Q: The target is an Rrf2 family transcriptional regulator from Gemmatimonas, possibly just one domain of it.

Target: MNSRLTVAAHVLGMISYLEREEGRGATSDELAQSVGTNAVVIRRVLGQLKSAGLVDTRRGAGGGSVLSRDPRDITLRAVYEAVEDDACTLIGRHASAVGAECPVAPVIASYLDGLYVEAEEALKRTLGEVTVDAMSREVMTRVRSCRGASAHVA

Starting minibinder: GMSFDEYLAEMEEISDEMEQLAQNGSEELYEIYEAISEGLYAKYDEVMETDDYEEAKALYEQFEAAFESFKAAVEEDKANQ

Predicted complex (target, then binder):
């Protein structure tokens, strides 16, 4: 099962590509085919992205999902925050540490909370260094390199 | 009755139909579609993860009820155009 971030990044990369290269929006069906999932999953992700102000829906011929913002201004951090509510929640948070009489429990809980915060900030920082535009262009460069090397691939 | 996979397929069909109707209506109708569908699609993700037959059946019934409500909104939207 793909994470919501993975699906959203793929979706935005395709929307950015189709707008840039073909001047059109992306339908839910073609996005589902590209990702390898069903259209309900895609519609959920598009809804989250629209609520975050990252995509819009264009009706009519050539319609579908389009970007609301310049893809050079959309970071993968913004995408992460749009679709992941509790992605970095540590399993088995020490829920009873506050009431425990053992001096170890509150100290371990505090220590782990600190590591969780640092890990989440590192994740967000890494994602914040990559834009949808940069990702989309780099992916297409690699695709073209593979197709050039295997010129006969359909 | 229906199998787990058949429930999922029927929910996909309902989702396809609702989106198609919403795209052919007013902006207000599309906003109604988005409001109705948001929670349903989140639960669909959860049911896919659990592979639980009773959860799929219960969610399908929610999709059906939402679809009936949405069809009424579509008719009202047509009357207001």
């Amino acid at each position: 099962m793909n994470s919501r971030l993975t699906v959203a990044a793929h979706v935005l990369g395709m929307i950015s590509y189709l707008e840039r290269e073909e001047g059109r929006g992306a339908t839910s069906d073609e996005l589902a085919q590209s990702v390898g999932t069903n259209a309900v999953v895609i519609r959920r992700v598009l809804g989250q992205l629209k609520s975050a102000g990252l995509v819009d829906t264009r009706r009519g011929a050539g319609g579908g999902s389009v970007l609301s913002r310049d893809p050079r201004d959309i970071t993968l951090r913004a995408v992460y925050e749009a679709v992941e509510d509790d992605a970095c929640t540590l399993i088995g948070r020490h829920a009873s540490a506050v009431g425990a009489e053992c001096p170890v429990a509150p100290v371990i809980a505090s220590y782990l909370d600190g590591l969780y915060v640092e890990a989440e900030e590192a994740l967000k920082r890494t994602l914040g260094e990559v834009t949808v535009d940069a990702m989309s262009r780099e992916v297409m460069t690699r695709v073209r390199s593979c197709r050039g090397a295997s010129a006969h691939v359909a | 009755g229906m199998s787990f996979d058949e429930y999922l397929a029927e929910m996909e069909e309902i989702s396809d139909e609702m989106e198609q109707l919403a795209q052919n209506g007013s902006e207000e109708l599309y906003e109604i579609y988005e409001a109705i569908s948001e929670g349903l699609y989140a639960k669909y993700d959860e049911v896919m993860e659990t592979d639980d037959y009773e959860e799929a059946k219960a969610l399908y019934e929610q999709f059906e009820a939402a679809f009936e409500s949405f069809k009424a909104a579509v008719e009202e939207d047509k009357a207001n155009q």

How does the binder sit?

A: Its first two helices form the interface. Helix 1 passes the target's Asn38, Val40 and Arg43, while helix 2 runs from the target's Arg59 and Thr57 past Lys50 to Arg44. All structures here are computed, and every effect on binding is a calculated estimate rather than a measurement.

Q: With this design as the reference, what does A42E do? Binder Ala42, in helix 2, grazes the target's Arg44.

A: The predicted effect is neutral. Glu42 rests against Arg44, but the opposite charges form no salt bridge.

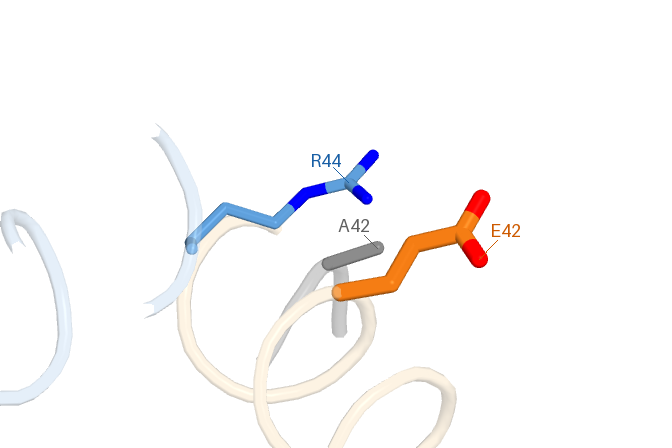
A42E beside target Arg44, with the old side chain gray, the new one orange and target residues blue. Dashes in these pictures mark polar contacts in a single prediction; the discussion ignores those that don't recur across predictions.

Q: And Y41A? The neighboring Tyr41 lies against the target's Val40, Arg43 and Arg44.

A: The predicted effect is strongly negative, and the binder can no longer be placed reliably. Alanine probably leaves a gap where the ring covered valine and the arginines' nonpolar stems.

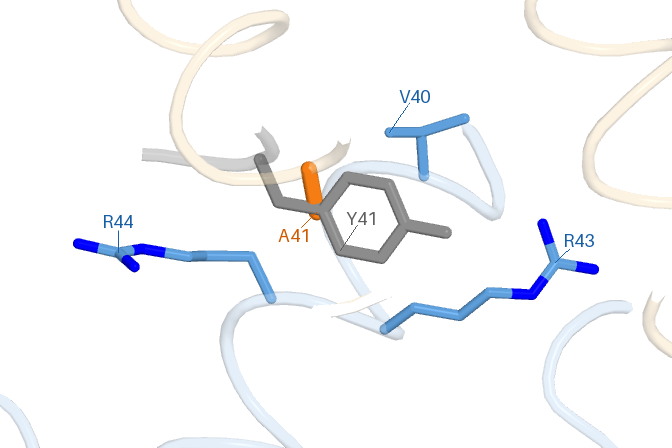
Y41A with target Val40, Arg43 and Arg44.

Q: What about Q23M? Gln23, in helix 1, only brushes the target's Arg59.

A: This mutation has a positive predicted effect, and the variant becomes the reference. Met23 nestles against the target's Thr57, Arg59 and Gly63, and its backbone hydrogen-bonds to that of Gly60. Binder Glu12 also gains a hydrogen bond to the target's Ala39 backbone. A flexible, nonpolar side chain likely suits this strand and glycine-rich loop better than an amide does.

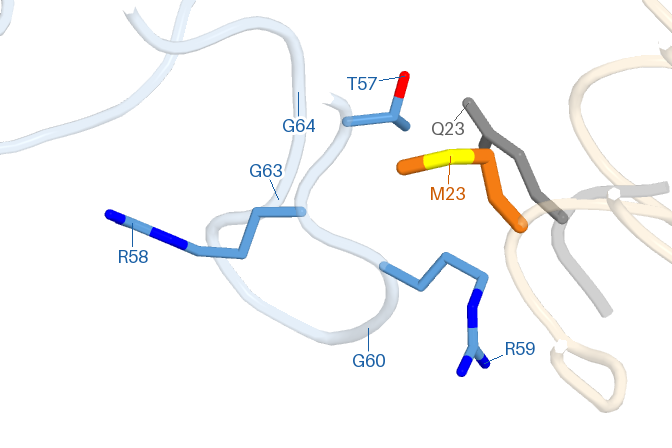
Q23M with target Thr57, Arg59, Gly60 and Gly63.

Q: How does Y41A fare with Met23 present, again replacing the ring beside target Val40, Arg43 and Arg44?

A: Once more the predicted effect is strongly negative, with no dependable placement. Met23 apparently cannot compensate for the missing ring.

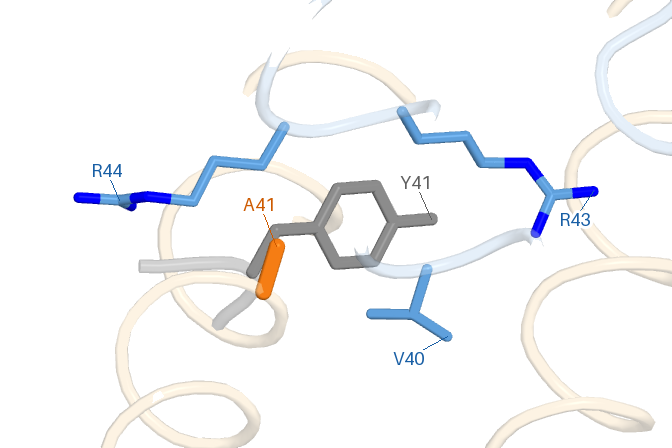
Y41A in the Met23 design, with target Val40, Arg43 and Arg44.

Q: What about D16S+Y44F? Asp16, in helix 1, forms a salt bridge with target Arg43 but lies near the like-charged Asp29. Tyr44, in helix 2, touches target Asn38 and Val40, hydrogen-bonding to the former.

A: Together they have a positive predicted effect and join Met23 in the reference. Ser16 hydrogen-bonds to both Asp29 and Arg43. Phe44 gives up the hydroxyl's bond but touches Asn38, Val40 and Val41. Binder Leu8 gains a backbone hydrogen bond to Asn38, Ser15 leans on Arg43, and Glu12 shifts from Val40 to Ala39. Relief of charge repulsion and better nonpolar contact are both plausible, but neither mutation is isolated.

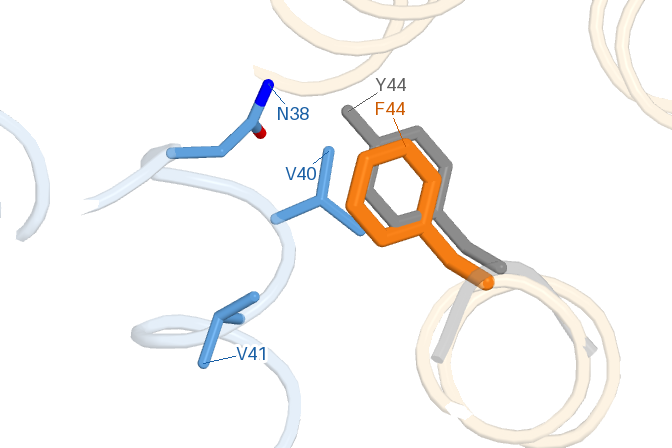
Y44F with target Asn38, Val40 and Val41.

Q: And E27W+F44V? Glu27, in helix 2, now just skims target Arg59, while Phe44 covers target Asn38, Val40 and Val41.

A: The predicted effect is strongly negative. Trp27 lies against Arg59, Val44 reaches only Val40, and binder Ser16 loses its bond to Arg43. Valine may be too short, though the tryptophan could also be responsible.

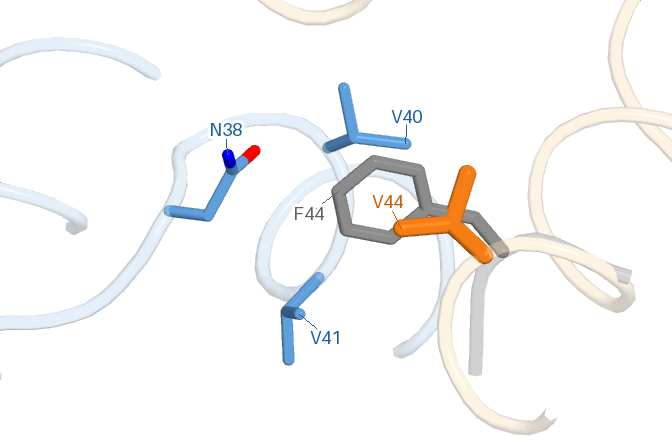
F44V with target Asn38, Val40 and Val41.

Q: What if the same phenylalanine is replaced through F44H?

A: Here the predicted effect is neutral, so Phe44 stays. His44 also reaches only target Val40, and the bonds from binder Leu8 to Asn38 and Ser16 to Arg43 disappear. The contacts do not explain this tolerance; perhaps a flat ring of modest size is enough.

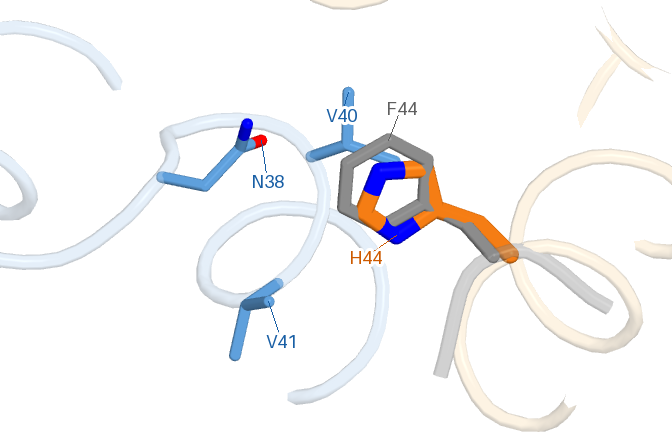
F44H with target Asn38, Val40 and Val41.

Q: And F44W, a larger ring at that site?

A: Its predicted effect is negative. Trp44 touches target Asn38 and Val40 but misses Val41, and Asn38 hydrogen-bonds to binder Glu12 instead of Leu8. The bulkier ring may fit awkwardly.

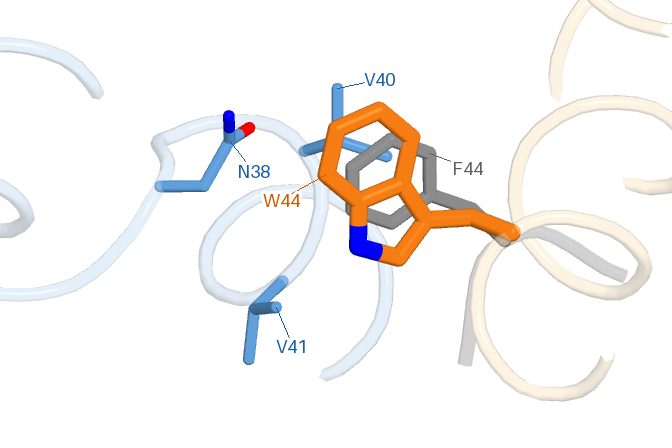
F44W with target Asn38, Val40 and Val41.

Q: What does Y41F do to the ring lying on target Val40, Arg43 and Arg44?

A: The predicted effect is negligible, and Tyr41 stays. Phe41 keeps the same partners. Set beside the alanine variants, this suggests that the ring matters and the hydroxyl is dispensable.

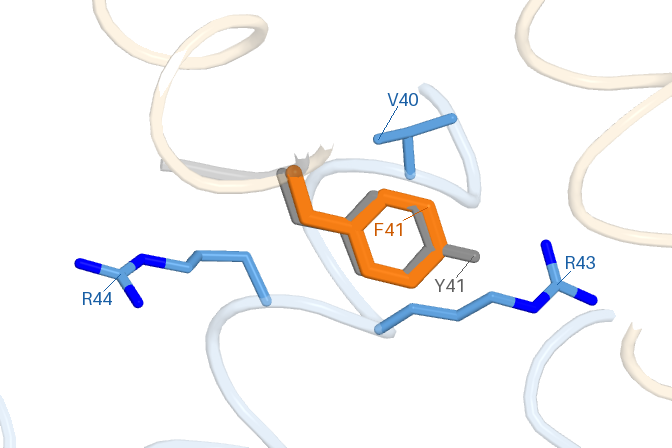
Y41F with target Val40, Arg43 and Arg44.

Q: How about E12I+A66G? Glu12, in helix 1, touches target Asn38 and Ala39 and bonds to the latter's backbone. Ala66, in helix 3, has no lasting target contact.

A: The pair has a negative predicted effect. Ile12 touches Asn38 and Val40 but cannot form that side-chain bond, and Gly66 stays clear of the target. Binder Leu8 and Ser16 lose their bonds to Asn38 and Asp29, and Phe44 leaves Val41. Lost polar contacts or a helix loosened by glycine could each contribute.

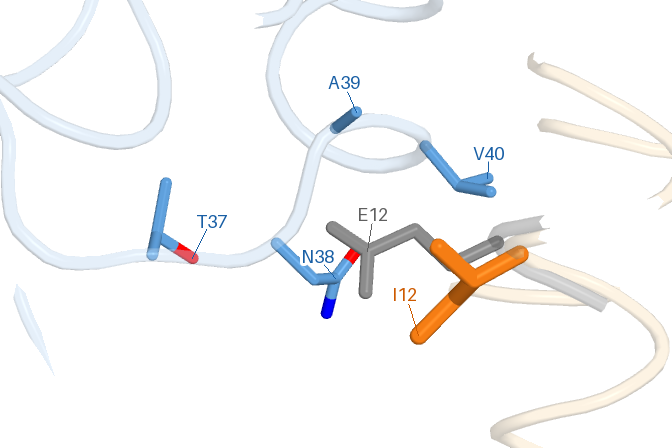
E12I with target Asn38, Ala39 and Val40.

Q: And E27K+F44W, changing the light contact with target Arg59 and the ring over Asn38, Val40 and Val41?

A: The predicted effect is negative. Lys27 still only skims Arg59. Trp44 retains Phe44's partners this time, while Asn38 again trades binder Leu8 for Glu12. Since F44W is unfavorable alone, tryptophan may account for the result, though evidently not by losing Val41.

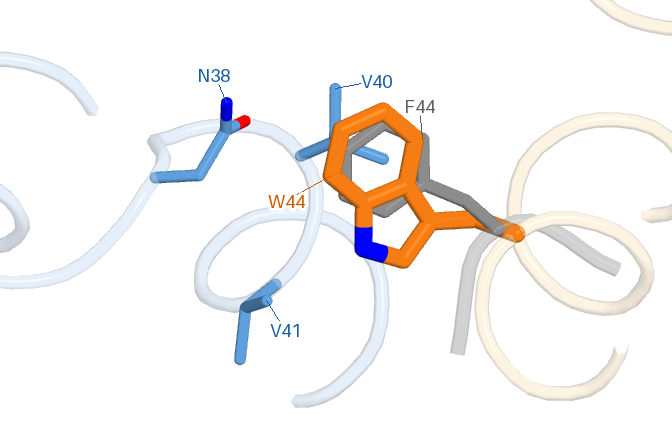
F44W with target Asn38, Val40 and Val41.

Q: What about S26P+E27Q? Ser26, in the loop before helix 2, and Glu27 both graze target Arg59.

A: The predicted effect is neutral. Pro26 remains marginal, while Gln27 hydrogen-bonds to Arg59. A bond at this probably exposed edge may gain little over one to water.

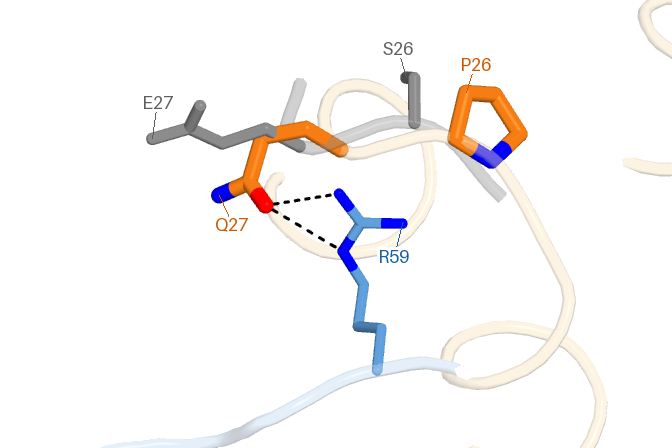
S26P+E27Q with target Arg59.

Q: And S15K+A22M, both in helix 1? Ser15 touches and hydrogen-bonds to target Arg43, while Ala22 brushes Arg59.

A: A strongly negative effect is predicted, and the docking becomes uncertain. Lysine could crowd and repel Arg43, but Met22's share cannot be separated.

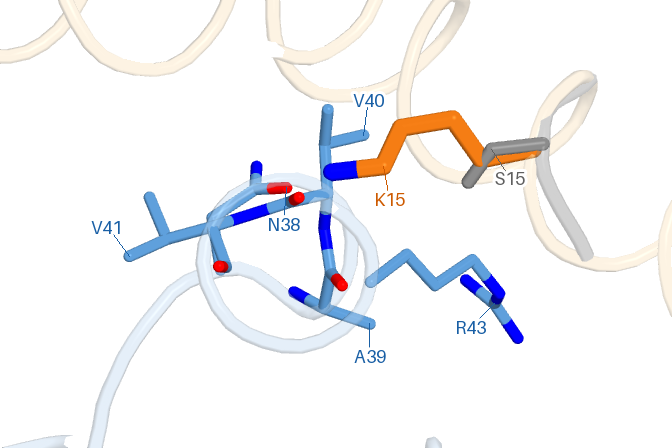
S15K laid onto the reference's pose, with target Asn38, Val40 and Arg43.

Q: What does Y30F do? Tyr30, in helix 2, rests on target Thr57 and Arg59 and hydrogen-bonds to Thr57.

A: Its predicted effect is negligible. Phe30 loses the bond but keeps both neighbors, so the hydroxyl seems to add little.

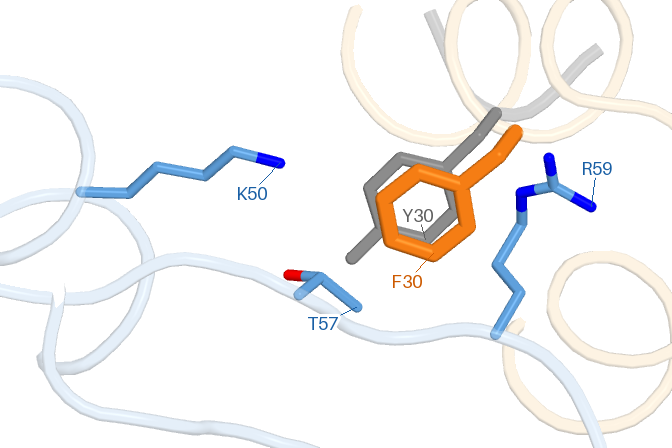
Y30F with target Lys50, Thr57 and Arg59.

Q: How about S15Y+F44M, replacing the serine bonded to target Arg43 and the ring over Asn38, Val40 and Val41?

A: The predicted effect is strongly negative, with no trustworthy binding arrangement. Both variants that enlarge Ser15 end this way, suggesting tight space, but each carries another mutation. Losing the ring at 44 could matter too.

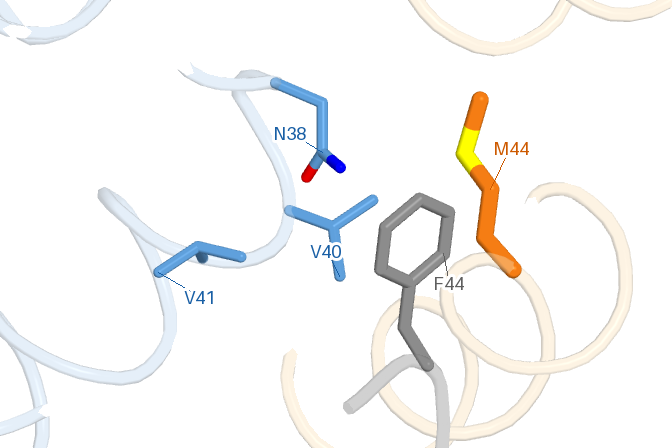
F44M with target Asn38, Val40 and Val41.

Q: And A42V, where alanine grazes target Arg44?

A: The predicted effect is neutral. Like glutamate, valine makes fuller contact with Arg44 to no evident benefit, suggesting a permissive position.

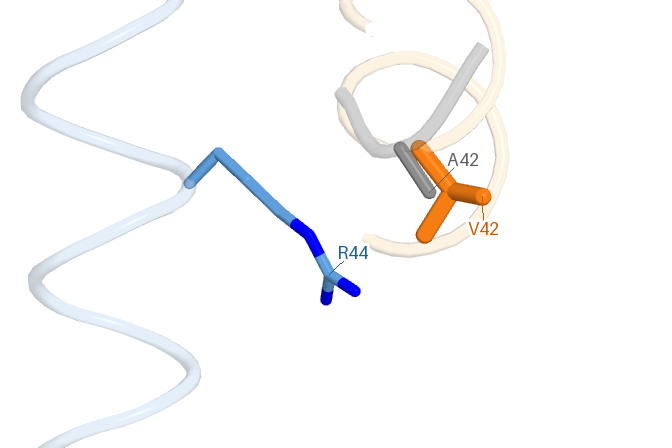
A42V with target Arg44.

Q: What about F63M? Phe63, in helix 3, touches target Val40.

A: This also has a neutral predicted effect. Met63 makes no lasting target contact, so the interaction with Val40 appears secondary.

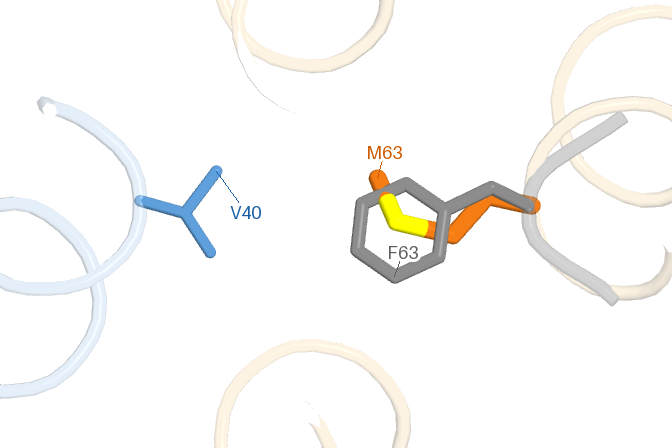
F63M with target Val40.

Q: Which design is best overall?

A: The one carrying D16S+Q23M+Y44F. Relative to the start, the predicted effect is strongly positive, and its interface is modelled with confidence.

Final minibinder: GMSFDEYLAEMEEISSEMEQLAMNGSEELYEIYEAISEGLYAKFDEVMETDDYEEAKALYEQFEAAFESFKAAVEEDKANQ

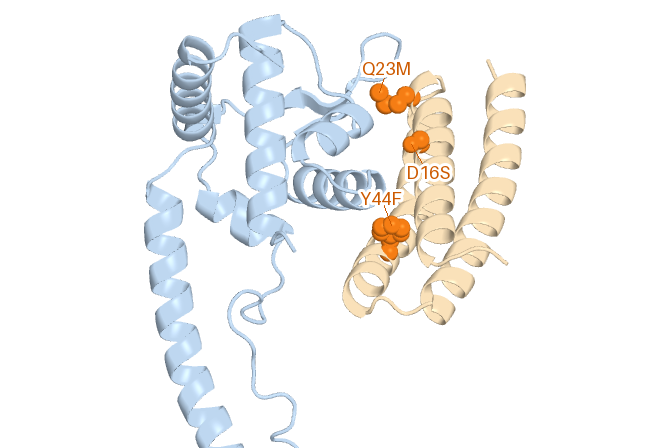
The final complex, with the target pale blue, the binder pale orange and the changed side chains as orange spheres.

Q: What does this target want from a binder?

A: The predictions favor an aromatic ring at binder position 41 against the target's Val40, Arg43 and Arg44, and methionine at 23 against its Thr57-to-Gly63 stretch. They favor a modest ring at 44 near the target's valines, with phenylalanine gaining in combination with a small, neutral Ser16 between target Asp29 and Arg43. Either tyrosine or phenylalanine serves at 30.

Around these, the best model keeps Glu12 bonded to the target's Ala39 backbone and Ser15 to Arg43. Binder Glu19, Glu34 and Asp45 form salt bridges with target Arg43, Lys50 and Arg4/Arg44 respectively, though these acids are not varied.

The predictions argue against alanine at 41 and tryptophan at 44. Less certainly, since the evidence comes from paired mutations, they disfavor bulk at 15, a nonpolar residue at 12 and losing the ring at 44.